Mutating a minibinder against a Streptomyces tail assembly chaperone

The site on this Streptomyces tail assembly chaperone poses a mixed chemical problem. Its helices expose aliphatic and aromatic side chains, with arginines scattered among them and on neighbouring loops. A binder has to cover greasy surface without stranding charged or polar groups away from water. All structures and binding outcomes here are computed by structure prediction, and none is measured.

Target sequence: MAEALRDGRGGILGLVRLLSEYGEAVEADLRETYGVRLGDLFARDAGGRPLLTWRELSSYVRQLPARARTRLAMGETDGVWGLQEHLQALTIDELRVANWQRANEGVKQSKQTKPPAPLTRPGVGRGRDKNSPERIAKRKAALERAADRRRAIAAGEIT

Starting binder, 90 residues: SKNEKLINKFYDKLDDAVDIVDSDLSEDDKLKKLSEIVESIIDDAKKEGLPTITSDFLELRARMVKNGLSKEVNAGQWLYFIASEILKFQ

The predicted pose of the binder on its target:
């Protein structure tokens, strides 16, 4: 989202690209989150003022929640987990360590099995390599197919 | 690069177009000012010797003139079309 809607010279082009590629998701998210319609961009009130300005649209899209349809369609997963999900992952990690400790009770440290790795969290490796030409091209193709999960897998940071 | 400098000029013109569309100007004044921006883009594209984007914006200008009397396409829709043509060039 932030990359596509970067402030400055690329802002409006990024917004137009977003609408052209993810317009249905944007419409649903605007209706759900703000109670506005995308068509309000082209409508006027009784005083002749736009019902929704392009600058308001940019702000609304930038502020969409982490689980918004638009963000998921673009493959943005960094904020998909909230505090509850992170606490559950930590709880699972502690349970797996406890089970490993029980399985290795009374075993010499040199003969113990390898301790479990933590659960993989969303967004691991998202920023690595994203500016390489190969990653840029892959990200563009992935966004068109809504396949950011595949891009993250290809980066080798998650299974 | 030559195209990178030109696209930056187009970005500046798009920022102006956003301000026009979002303003309290009458629809007629908005369309007049947007037409001026399209003419400026055409002029810049011709100076840089870029026939494809020049032709695309000449077609857009012709559509704006044809539809100017009917008012079936509002200023916000013209902004979208202008930005979409620039996006294709990029």
């Amino acid at each position: 989202m932030a990359e596509a809607l970067r402030d400055g010279r690329g802002g409006i082009l990024g917004l137009v690209r977003l609408l052209s590629e993810y317009g249905e998701a944007v419409e649903a998210d605007l209706r759900e989150t703000y109670g506005v319609r995308l068509g309000d961009l082209f409508a006027r009130d009784a005083g002749g003022r736009p019902l929704l300005t392009w600058r308001e649209l940019s702000s609304y899209v930038r502020q969409l929640p982490a689980r918004a349809r638009t963000r998921l369609a673009m493959g943005e997963t960094d904020g998909v987990w909230g505090l509850q999900e992170h606490l559950q992952a930590l709880t699972i990690d502690e349970l797996r360590v406890a089970n490993w400790q029980r399985a290795n009770e009374g075993v010499k440290q040199s003969k113990q099995t390898k301790p479990p790795a933590p659960l993989t969290r969303p967004g691991v490796g998202r920023g690595r390599d994203k500016n390489s030409p190969e990653r840029i091209a892959k990200r563009k193709a992935a966004l068109e197919r809504a396949a950011d999960r595949r891009r993250a897998i290809a980066a080798g940071e998650i299974t | 690069s030559k195209n990178e400098k030109l696209i930056n000029k187009f970005y500046d013109k798009l920022d102006d177009a956003v301000d026009i569309v979002d303003s309290d100007l009458s629809e007629d004044d908005k369309l007049k000012k947007l037409s001026e921006i399209v003419e400026s883009i055409i002029d810049d594209a011709k100076k840089e010797g870029l026939p494809t984007i020049t032709s695309d914006f000449l077609e857009l200008r012709a559509r704006m003139v044809k539809n100017g009397l009917s008012k079936e396409v509002n200023a916000g829709q013209w902004l979208y079309f202008i930005a979409s043509e620039i996006l294709k060039f990029q």

Each step mutates the template, meaning the best design so far. At the outset this is the starting binder, which the prediction cannot place on the target with confidence.

1. Y80F removes the hydroxyl from a tyrosine on binder helix 4, whose contacts cannot be assigned without a reliable pose. The ranking is about the same, and the template stays. The phenylalanine variant is no better placed, so we learn little about the position.

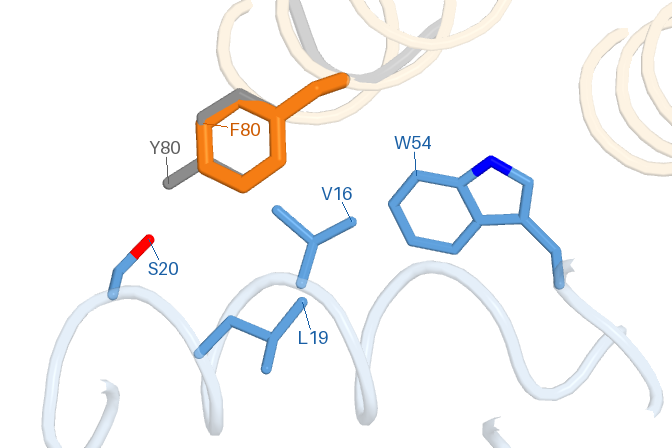
Y80F near target V16, L19, S20 and W54, with the old side chain gray, the new one orange and target residues blue. These views use one predicted model apiece and draw its polar contacts as dashes; a bond that most other predictions lack is treated as absent in the text.

2. Y11K replaces a tyrosine on helix 1, again with no trustworthy contacts, by lysine. The mutation is predicted to strengthen binding and joins the template. The binder now has a defined pose, with K11 resting against target L13. Lysine's methylenes can cover a leucine while its amine stays in water, which may suit this spot better than a bulky ring, though without an earlier pose that is conjecture.

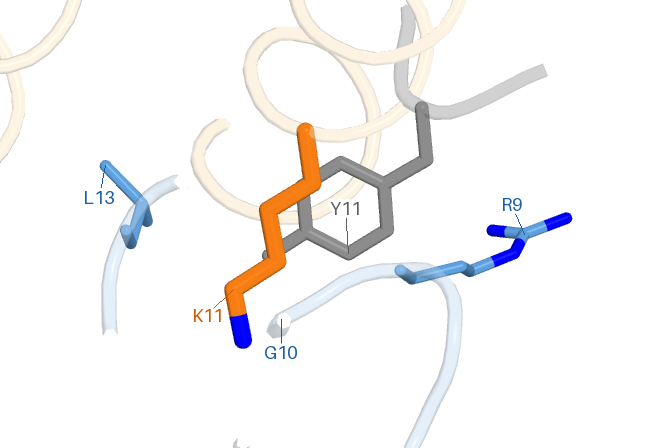
Y11K with target R9, G10 and L13.

3. A83M enlarges a helix 4 alanine that sits against target V16. Predicted affinity falls, and alanine is kept. The methionine variant has no dependable pose. Probably the helix approaches the target so closely here that a methyl group fits and a long side chain does not, however hydrophobic it is.

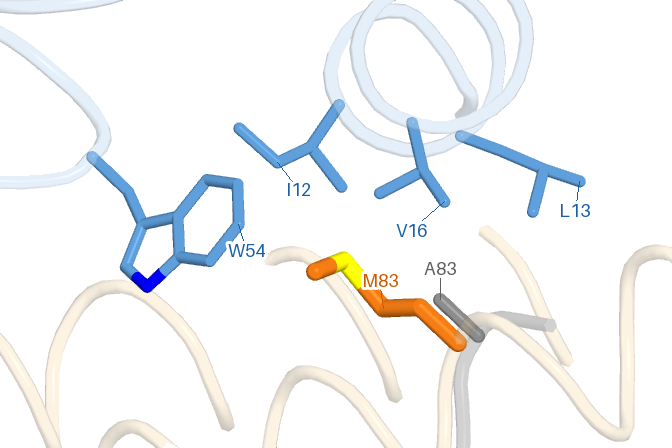
A83M with target I12, L13, V16 and W54.

4. L79Q puts an amide in place of the helix 4 leucine that packs against target W54. This variant ranks far worse and is dropped. Its placement also becomes uncertain. Glutamine is similar in size, so the likely cost is polarity: an amide would give up water beside the indole while offering poorer nonpolar contact.

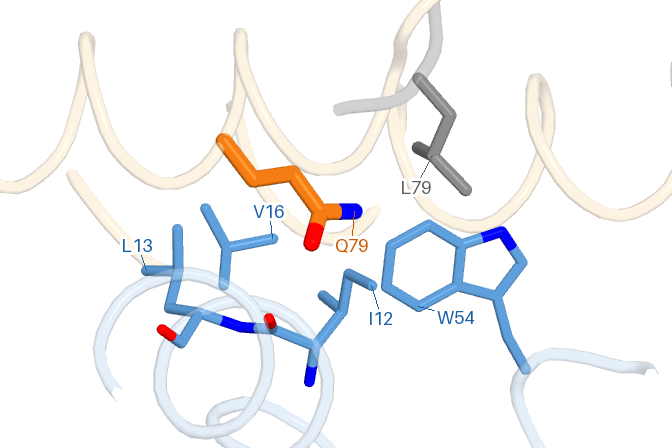
L79Q with target I12, L13, V16 and W54.

5. Q77M exchanges a helix 4 glutamine, which leans on target F42, for methionine. Predicted binding is essentially unchanged, so glutamine stays. Methionine lies against the same ring, suggesting that the contact needs a flexible carbon chain and cares little about the group at its tip.

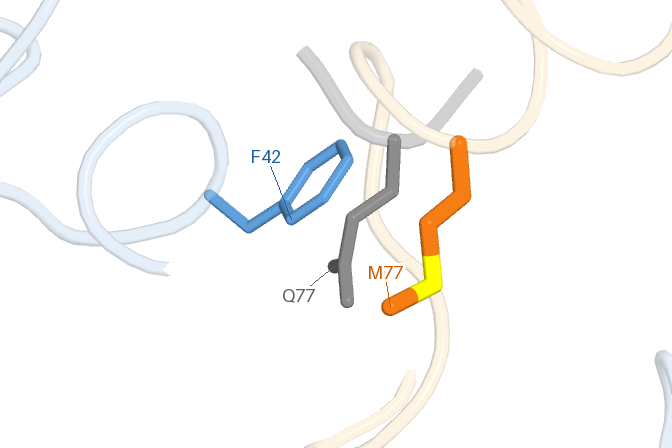
Q77M beside target F42.

6. D12Q neutralizes a helix 1 aspartate with no persistent target contact. The variant ranks level with the template and is set aside. Glutamine finds no steady partner either, so this negative charge appears dispensable.

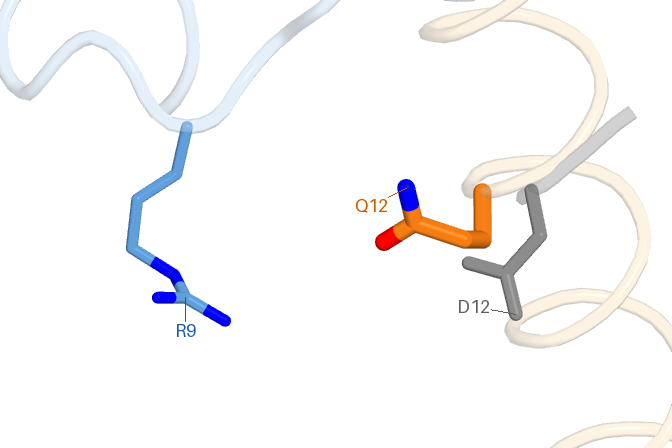
D12Q with target R9.

7. N8R introduces a positive charge one turn earlier on helix 1, where asparagine makes no lasting contact with the target. Predicted affinity holds steady, and the template is unchanged. Even with its longer reach, arginine engages nothing consistently and presumably stays solvated.

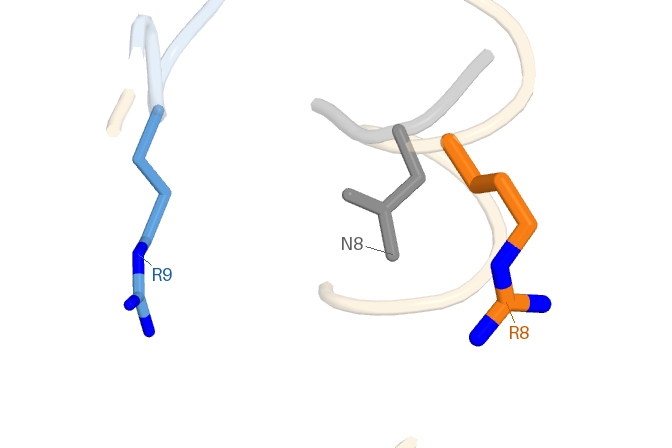
N8R with target R9.

8. D19E lengthens the helix 1 aspartate that forms a salt bridge with target R55. The ranking hardly moves, and aspartate is retained. Glutamate makes the same bridge, probably because the arginine is flexible enough to meet a carboxylate at either distance.

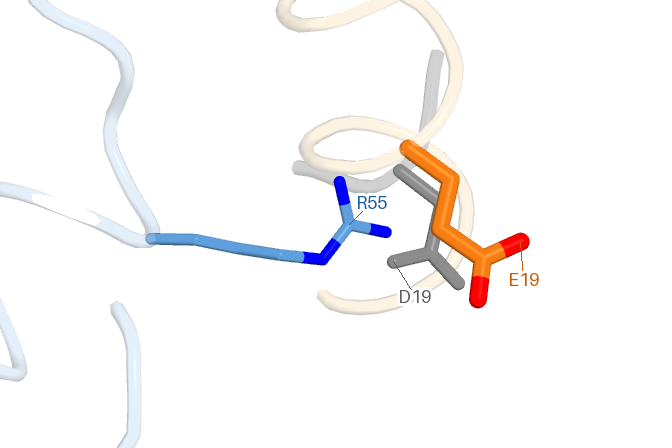
D19E beside target R55.

9. G76S adds a small polar side chain to helix 4, where glycine only grazes target F42 and W54. The variant is predicted to bind far more tightly and becomes the template. Serine packs against F42 and hydrogen bonds to target W54 and to the backbone of target L41. It seems small enough to fill the gap while satisfying polar groups within a greasy patch. Replacing glycine may also steady the helix.

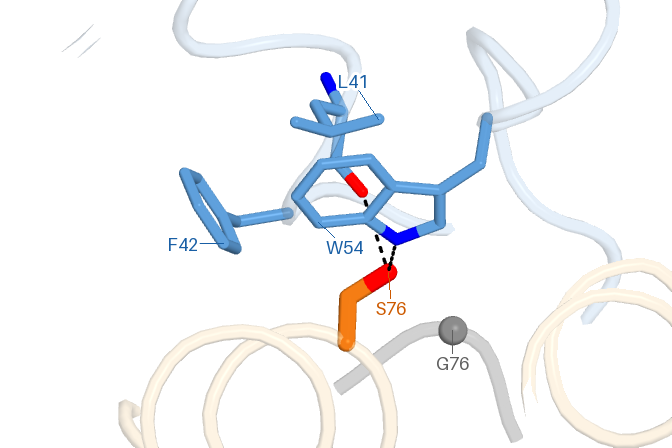
G76S with target L41, F42 and W54.

10. Y80F is tried again, now on a template where the tyrosine packs against target V16, L19 and W54. Predicted binding stays much the same, and tyrosine remains. Phenylalanine touches those same residues, which implies that the ring does the work and the hydroxyl adds little.

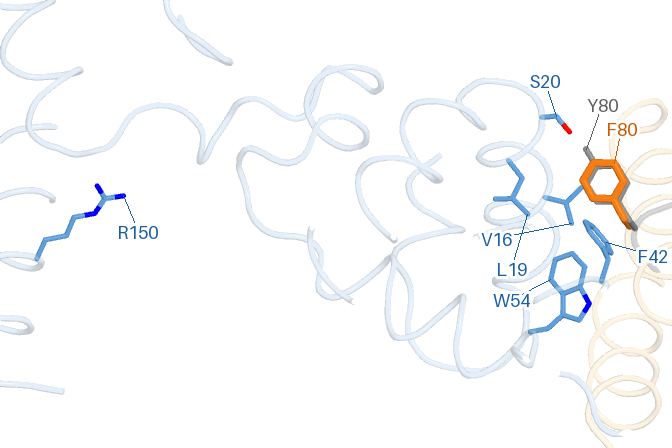
Y80F with target V16, L19, S20, F42 and W54.

11. N67V places a branched hydrophobic residue on helix 3, where asparagine has no regular target partner. The ranking is unaffected, and the mutation is not carried forward. Valine also stays clear of the target, and hydrophobicity with nothing to cover would not be expected to help.

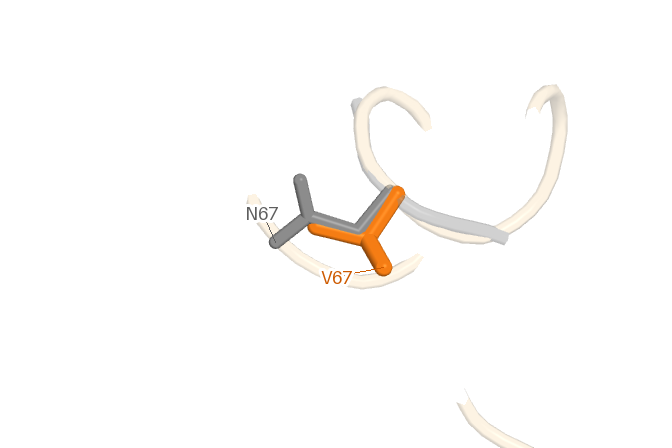
N67V, with no target residue close enough to draw.

12. Q77V shortens and branches the glutamine that rests on target F42. This is predicted to weaken binding, so glutamine is kept. Valine still touches F42, but binder Y80 loses its contact with target L19. Since methionine was tolerated on an earlier template, shape is the likelier problem than loss of the amide: branching next to the backbone may disturb how helix 4 sits.

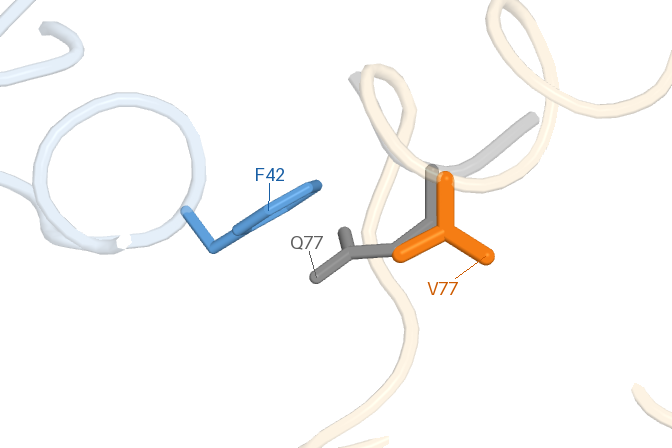
Q77V beside target F42.

13. N67R gives the unengaged helix 3 asparagine a long, charged replacement. Predicted affinity is about the same, and the template stands. Arginine forms no stable target contact. With polar, greasy and charged residues ranking alike, this position appears to lie outside the interface.

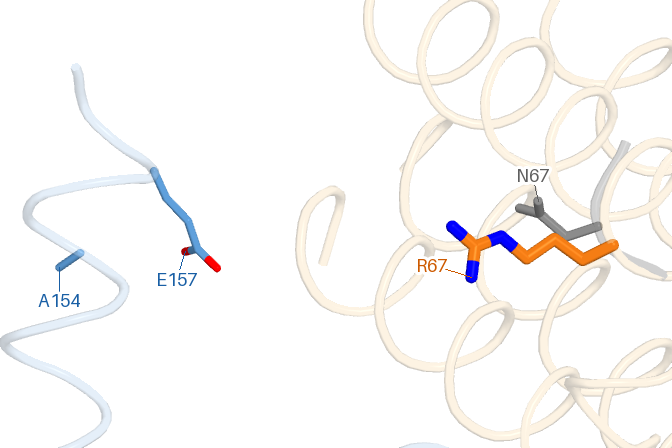
N67R with target A154 and E157.

14. V21A trims a helix 1 valine that only brushes target P50 and W54. The variant ranks better and becomes the template. Alanine touches them just as lightly, but the pose shifts: binder V18 gains packing against target W54, and binder D24 forms a salt bridge with target R49, while binder S76 loses its hydrogen bond to W54. The smaller side chain plausibly lets helix 1 settle differently, with the benefit coming through its neighbours.

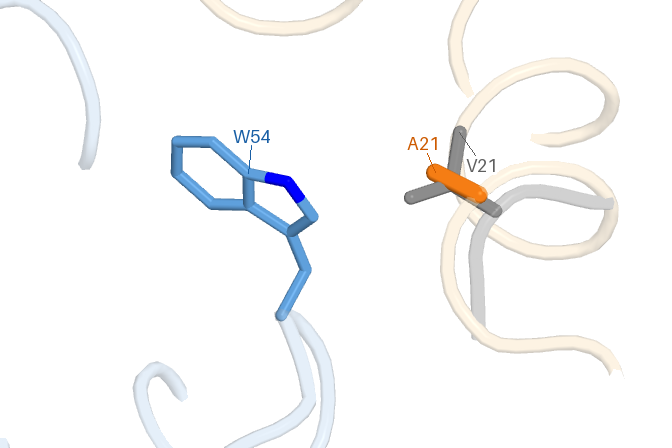
V21A beside target W54.

15. L79M substitutes an unbranched hydrophobic chain for the leucine, which now packs against target I12 and W54. Predicted affinity falls, and leucine stays. Methionine keeps W54 but loses I12. Binder V18 also comes off W54, and binder N74 loses its hydrogen bond and packing with target R44. Taken with the glutamine result, this suggests that the position needs leucine's branched shape as well as its hydrophobicity.

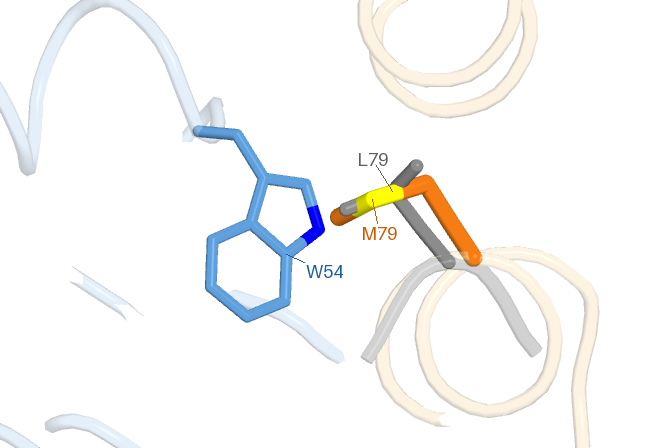
L79M beside target W54.

The best design overall carries Y11K, G76S and V21A. It ranks far better than the start and has a confidently predicted interface.

Final binder: SKNEKLINKFKDKLDDAVDIADSDLSEDDKLKKLSEIVESIIDDAKKEGLPTITSDFLELRARMVKNGLSKEVNASQWLYFIASEILKFQ

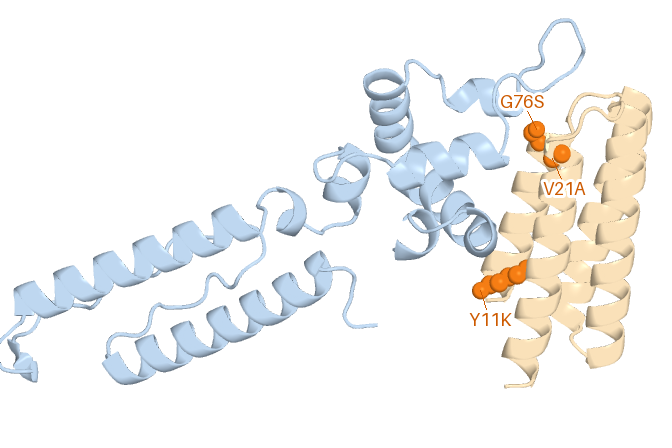
The final complex, with the target pale blue, the binder pale orange and the side chains that differ from the start as orange spheres.

The predictions favor a binder that covers the target's hydrophobic patch with closely fitted side chains from helices 1 and 4. Binder V18, L79 and Y80 gather around target W54, while K11, L14, A83, I86 and L87 spread over target I12, L13 and V16. Position 79 prefers leucine, 80 accepts tyrosine or phenylalanine, and 11 does better with lysine than tyrosine. Small residues suit 21 and 83. Beside target F42, position 77 takes a long, unbranched chain, and 76 strongly favors serine over glycine, its final hydrogen bonds going to target R44 and the L41 backbone.

Around this core, binder acids meet target arginines: D19 (or glutamate) with R55, D24 with R49, and E27 with R44. Binder D22 and N74 add hydrogen bonds to the target backbone. Apart from D19, these residues were never varied, so their individual worth is unknown, as is any cost of binder K30 lying near the like-charged R44. The substitutions tried at binder 8, 12 and 67 offer no predicted gain. The predictions argue against bulk at 83, a short branched residue at 77, and methionine or, above all, polar glutamine at 79.